A methionine near the target's C-terminus sat in the middle of the site, on a greasy helical surface edged with lysines. The target was an archaeal protein containing a PadR-type transcription regulator N-terminal domain, and the binder a helical miniprotein of 68 residues. All structures and binding outcomes here were computed, not measured.

Target sequence: MDKKEFSTKYMSKEMRRMIFKLMLLSEIKEKKRYPYELIELMATQKAAFIGSKKDEIKNDIYNIIRGLEKSGYVKIVSSNGRKQDKKYYKITPQGRAALLKSKKLMLSYMKELVRLVK

Starting binder: MSMADFLYSIFFFVAGFYPFIKRTSDDDDEESKEILKELKELMEELEKKIKKAGGDDSEPEEVLDKAD

Backbone model:
């Protein structure tokens, strides 16, 4: 069994979605991104956490980006009247804080999992 | 599921998170450096637990060597 497939098999659906949100926000922190670019980036990494078809990844990404925007973690930039321009998303200060908090939260979950094993 | 199988799943979950944190952190991000240190310590602890549970720790050992 591929070790990445094994990890995906034993993670809850909710855990995988949280990790996926974290990955998307991190990519947008690195530089402003448009949704299709994110779909392609995540498709190359899908085996690690999702194991899903590209179409399923596409729907998830659009839903997650919209949620991130509603939460104030990202905002749309570079759509100021040029129809050919892609809608880029940029991380906000609140989003940067949420990203760090999420990384710490994931570490805490991992530490708890290890503590529970004898 | 055996104890070793469970420990393997946790190990590789942590091992996948390590390069993610490293790739997505600035070189001068001290909080991310601390997270990486703690992740490595967790992987080391898990490798020891895998060995104690009778599991093969050759792949975990290799992953830990590359994390340096």
């Amino acid at each position: 069994m591929d070790k990445k497939e094994f990890s995906t098999k034993y993670m809850s659906k909710e855990m995988r979605r949280m990790i996926f949100k974290l990955m998307l926000l991190s990519e947008i922190k690195e530089k402003k991104r448009y949704p299709y670019e994110l779909i392609e980036l995540m498709a190359t990494q899908k085996a690690a956490f999702i194991g899903s078809k590209k179409d399923e990844i596409k729907n998830d990404i659009y839903n997650i980006i919209r949620g991130l925007e509603k939460s104030g973690y990202v905002k749309i930039v570079s759509s100021n009247g040029r129809k050919q321009d892609k809608k880029y998303y940029k991380i906000t200060p609140q989003g940067r804080a949420a990203l760090l908090k999420s990384k710490k939260l994931m570490l805490s979950y991992m530490k708890e999992l290890v503590r529970l094993v004898k | 599921m055996s104890m070793a199988d469970f420990l393997y799943s946790i190990f590789f979950f942590v091992a996948g998170f390590y390069p993610f944190i490293k790739r997505t952190s600035d070189d001068d991000d001290e909080e991310s450096k601390e997270i990486l240190k703690e992740l490595k310590e967790l992987m080391e602890e898990l490798e020891k637990k895998i060995k104690k549970a009778g599991g093969d720790d050759s792949e975990p050992e290799e992953v830990l060597d590359k994390a340096d």

That methionine was M110. The binder's first helix lay across it and reached toward the target's N-terminus, while the second ran along the target from L100 to V117.

## Candidate 1: F6Y and I10L

The F6Y and I10L pair was predicted to leave the binder better able to bind. In the first helix, binder F6 had touched only target V117, whereas the tyrosine also reached target F6 and Y10. Binder I10 had rested on target L113, and leucine added target F6 and V114. The pair seemed to draw the target's two ends into one hydrophobic cluster, though this candidate could not divide the credit. It became the current lead.

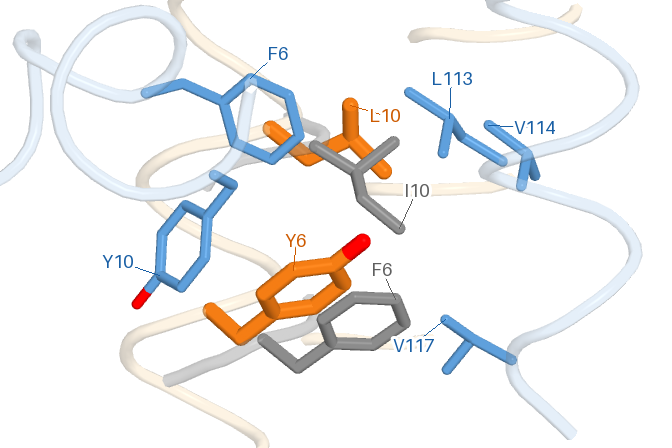
F6Y and I10L beside target F6, Y10, L113, V114 and V117, with old side chains gray, new ones orange and target residues blue. The close-ups each come from a single predicted structure, whose polar contacts are dashed; the text goes by what most predictions agree on, which may be fewer bonds.

## Candidate 2: K49M

With K49M, predicted binding deteriorated relative to the current lead. The second-helix lysine had hydrogen-bonded to the backbone of target V117; methionine lay against target V117 and K118 but could not make that bond. Binder F13 also slipped off target F6 and I19. A polar side chain probably suited this edge better, and the lysine stayed.

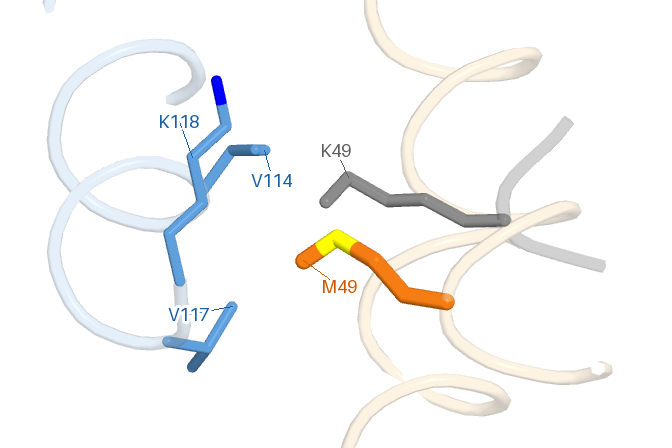
K49M with target V114, V117 and K118.

## Candidate 3: L7Q and F17L

With L7Q and F17L, the binder's modelled hold was weaker. Glutamine gave up the contact of binder L7 with target V117, and leucine at 17 kept target M106 and M110 but lost L22. The binder also docked differently. Either loss of hydrophobic surface could have been responsible, and neither swap was kept.

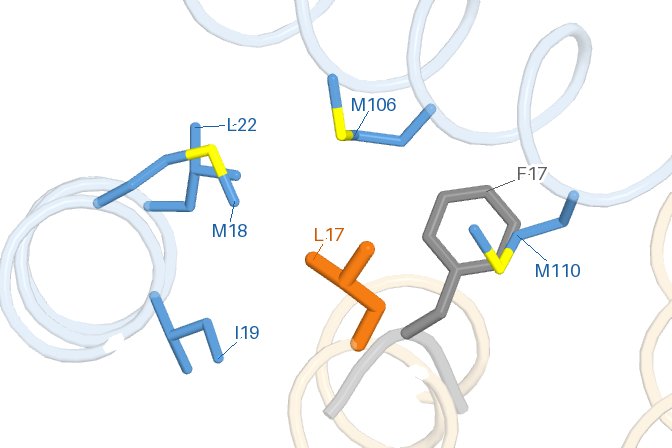
F17L with target I19, L22, M106 and M110, the old binder laid onto the new pose.

## Candidate 4: Y6R and F13Y

For Y6R with F13Y, the computed call was worse. Arginine found no lasting partner where binder Y6 had met target F6, Y10 and V117. Binder F13 had nestled among target F6, M11, I19, F49, M106 and M110, but tyrosine touched only M110 and L113, and the pose shifted. Both swaps put polar groups into greasy surroundings, a plausible cost, and both were dropped.

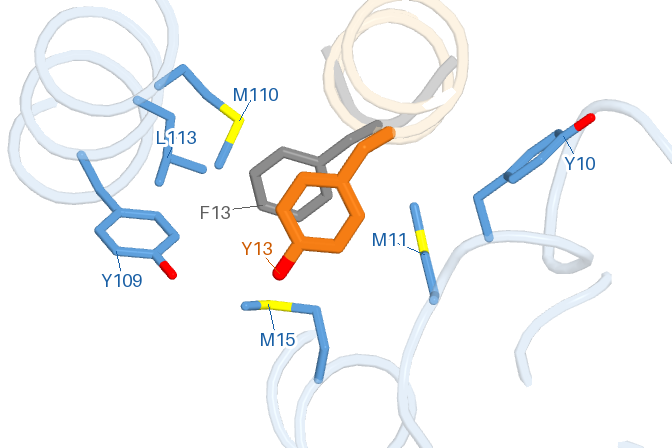
F13Y with target M11, M15, M110 and L113, the old binder laid onto the new pose.

## Candidate 5: F20N

Once F20N was made, recognition of the target was expected to improve. Late in the first helix, the phenylalanine had leaned on target L22, M23 and S26. Asparagine traded that packing for a hydrogen bond to S26, while binder F17 gained target I19 and binder Y6 bonded to the backbone of target L113. This rim of the site apparently preferred a polar group to a ring. The candidate became the current lead.

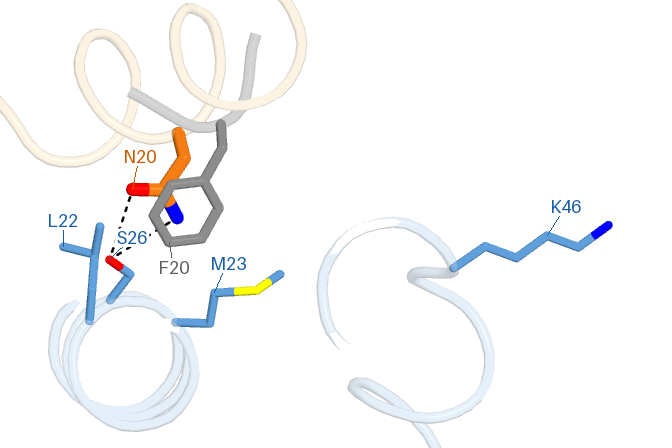
F20N with target L22, M23, S26 and K46.

## Candidate 6: F13V and D26N

F13V with D26N was predicted to leave the binder about as able to bind. Valine retained only target M110 from the broad patch that binder F13 had covered, and in the binder's loop N26 lost the aspartate's salt bridge to target K29. New contacts from binder D5, Y8 and S9 to target F6 and Y10 may have compensated. The current lead stood.

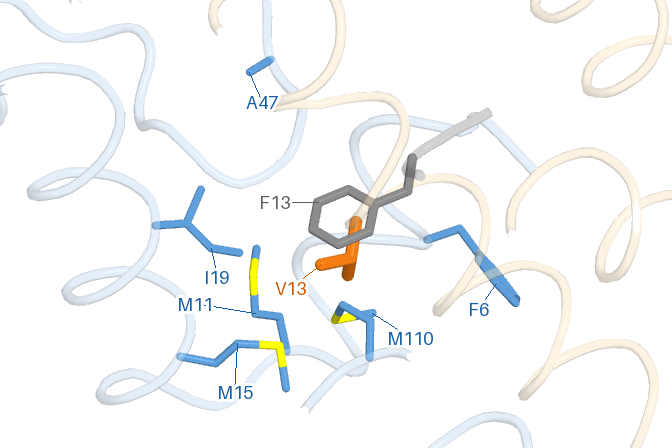
F13V with target F6, M11, M15, I19 and M110.

## Candidate 7: T24W

With T24W, computed binding deteriorated. The threonine, at the end of the first helix, had hydrogen-bonded to target K103 through both side chain and backbone. Tryptophan lay on target M23, S26 and E27 and made a backbone bond to K29, while binder I21 lost K103. Although binder S25 picked up that lysine, the bulky ring probably displaced a better polar arrangement. It was not kept.

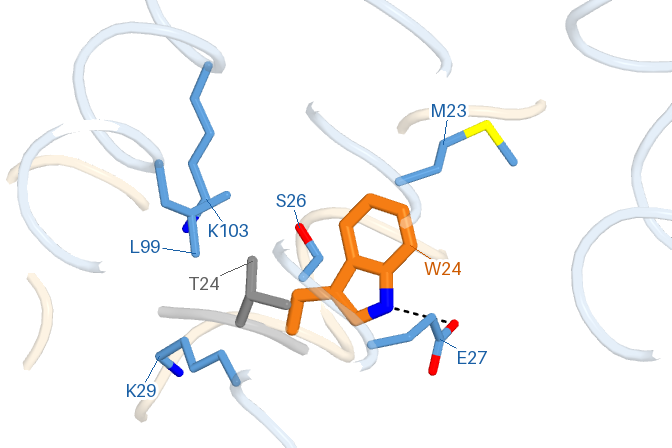
T24W with target M23, S26, E27, K29 and K103.

## Candidate 8: L46F

In the L46F variant, the predicted hold was far weaker. Both side chains touched target V114 from the second helix, so the ring gained no new partner. Meanwhile binder L10 lost V114, and binder Y6 lost target F6 and its bond to target L113. The larger side chain likely crowded the neighbouring cluster, and leucine stayed.

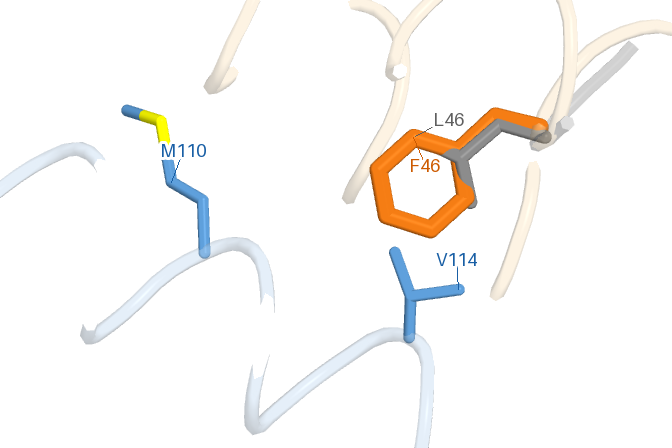
L46F with target M110 and V114.

## Candidate 9: Y6F

For Y6F, the computed call was no real difference. Phenylalanine kept target F6, Y10 and V117, losing only the hydrogen bond to the backbone of target L113. The ring therefore seemed to matter more than its hydroxyl. The current lead retained its tyrosine.

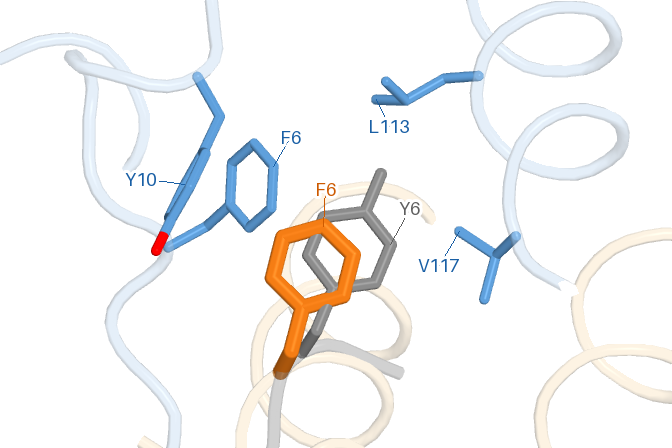
Y6F with target F6, Y10, L113 and V117.

## Candidate 10: N20E

With N20E in place, recognition was expected to improve. Glutamate gave up the asparagine's bond to target S26, but packed against target M23 and F49 and formed a salt bridge with target K46. Its length plausibly let it lie along the hydrophobic edge while delivering a charge to the lysine, outweighing the nearby like charge of target E27. This became the current lead.

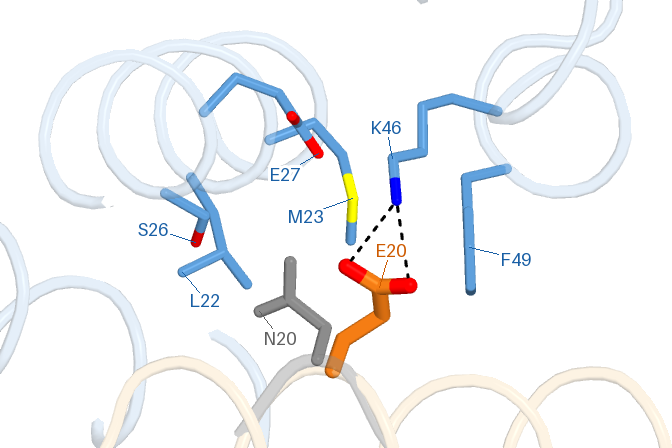
N20E with target M23, S26, E27, K46 and F49.

## Candidate 11: T24E and D29W

T24E with D29W was predicted to leave binding ability about the same. Glutamate replaced the threonine's hydrogen bonds to target K103 with a salt bridge, and also bonded to target S26 and K29. Binder position 29, in the loop, made no lasting contact as either residue. One polar link to K103 apparently served as well as another, and neither swap was carried forward.

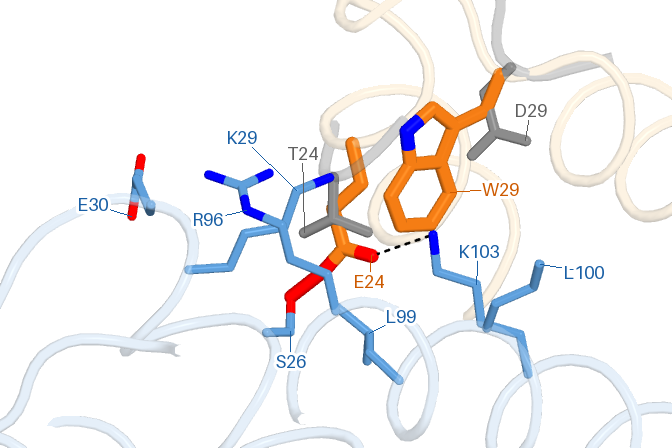
T24E and D29W with target S26, K29, R96 and K103.

## Candidate 12: L10I

With L10I, predicted binding deteriorated sharply. Leucine had fitted against target F6, L113 and V114; isoleucine only grazed the last two, and binder Y6 lost target F6 as well. Branching close to the backbone probably left it the wrong shape to fill this space. Given the neutral Y6F result, leucine looked like the main source of the first candidate's gain, and it stayed.

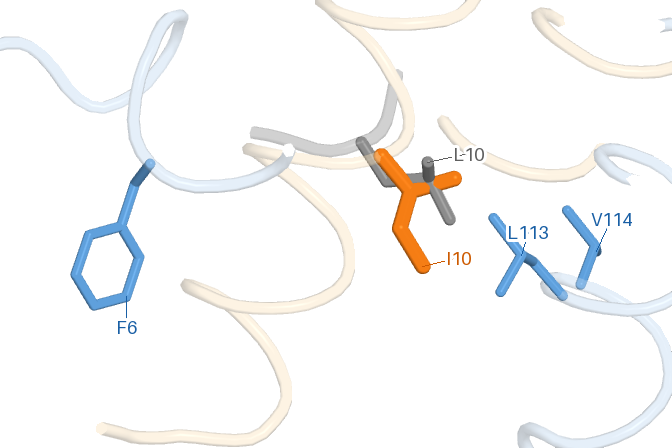
L10I with target F6, L113 and V114.

## Candidate 13: S9A

In the S9A variant, the modelled hold was weaker. Serine and alanine both touched target F6 from the first helix, so the direct contact did not explain it. Elsewhere, binder I21 lost target M106 and binder S32 its bond to target K103, hinting at a subtle reseating. Serine was retained.

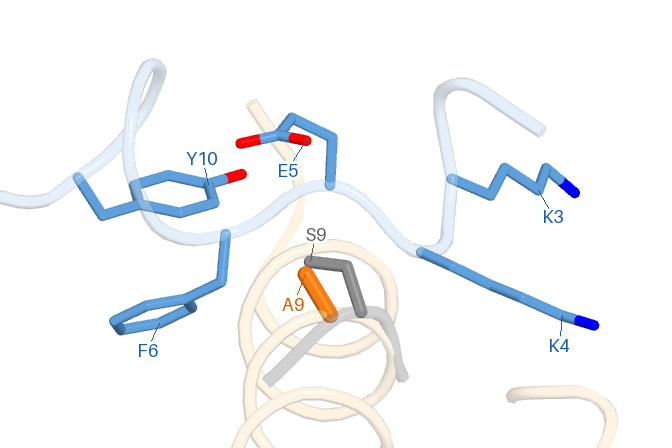
S9A with target K3, K4, E5, F6 and Y10.

## Candidate 14: M3L

For M3L, the computed call was no appreciable difference. At the start of the first helix, leucine rested on target V117 just as methionine had. Either hydrophobic side chain seemed adequate at this edge, and the current lead was unchanged.

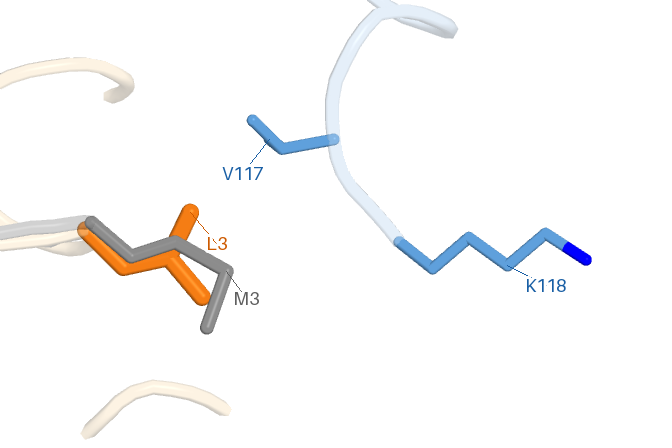
M3L with target V117 and K118.

## Candidate 15: F17S

Once F17S was made, recognition was expected to deteriorate greatly. The ring had spanned target I19, L22, M23, F49, M106 and M110, and serine reached only M106. Binder E20 also lost target F49. The swap presumably left a cavity in the hydrophobic centre of the interface, and it was discarded.

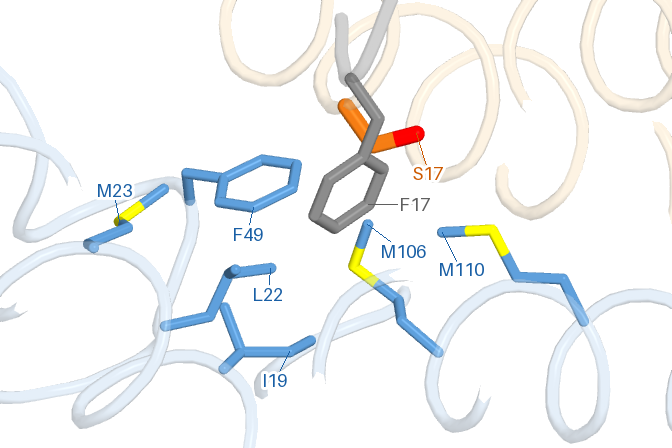
F17S with target I19, L22, M23, F49, M106 and M110.

## Candidate 16: S9D

S9D was predicted to leave the binder less able to bind. Where serine had sat against target F6, aspartate only brushed F6 and Y10, and binder Y8 and F12 let go of target K3 and K4. The charge found no salt bridge despite those lysines. Since alanine had also fared worse, the position may have suited something small, polar and uncharged. Serine stayed.

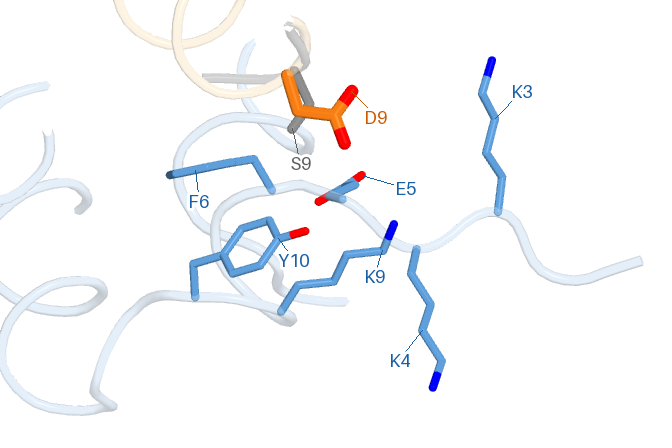
S9D with target K3, K4, F6 and Y10.

## Candidate 17: Y6F and S9A

With Y6F and S9A together, computed binding deteriorated. Phenylalanine kept the tyrosine's packing without its bond to target L113, alanine still touched target F6, and binder L10 lost target V114. Judging from the single swaps, alanine was the likelier cause. Neither was kept.

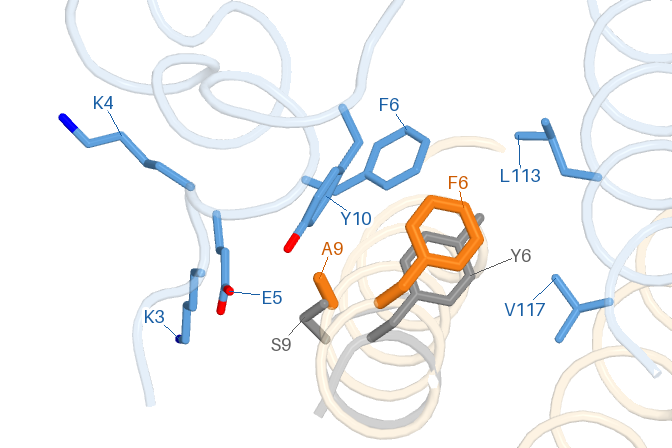
Y6F and S9A with target F6, Y10, L113 and V117.

## Candidate 18: S9A and E31D

With S9A and E31D, the predicted hold was weaker. In the second helix, aspartate preserved the glutamate's contact with target L100 and its salt bridge to target K104. Alanine again touched target F6, and binder S32 lost its bond to target K103. The result resembled S9A alone, so it said little about E31D, and both were dropped.

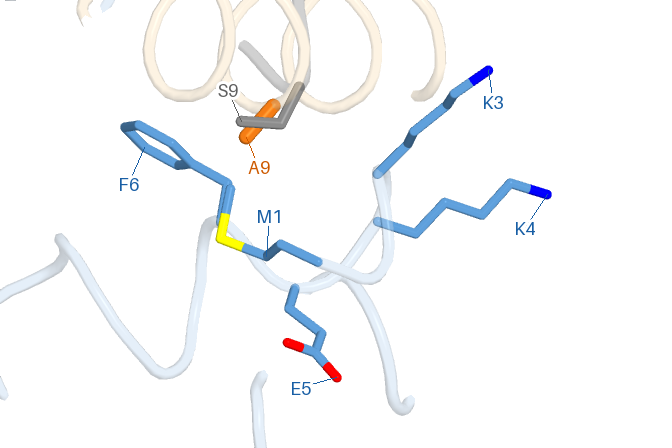
S9A with target K3, K4, E5 and F6.

## What the target wanted

The best design was candidate 10, carrying F6Y, I10L and F20E. It was predicted to bind far better than the start, with a confidently modelled interface.

Final binder: MSMADYLYSLFFFVAGFYPEIKRTSDDDDEESKEILKELKELMEELEKKIKKAGGDDSEPEEVLDKAD

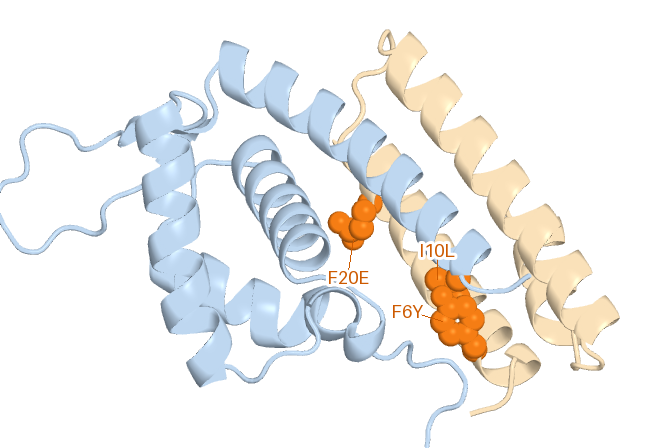
The final complex, target pale blue and binder pale orange, with side chains that differ from the start as orange spheres.

The predictions favored a closely fitted hydrophobic centre: a phenylalanine at binder 17 covering target I19, L22, F49, M106 and M110, leucine at 10 against target F6, L113 and V114, and leucine at 46 beside V114. Tyrosine or phenylalanine served at binder 6, and methionine or leucine at 3. Binder F13 made broad contacts, yet valine was tolerated there in one paired swap.

Around the rim they favored polar side chains: glutamate at binder 20 facing target K46, threonine or perhaps glutamate at 24 for target K103, serine at 9, and lysine over methionine at 49. They most strongly disfavored serine at 17, isoleucine at 10 and phenylalanine at 46, and also argued against tryptophan at 24 and alanine or aspartate at 9.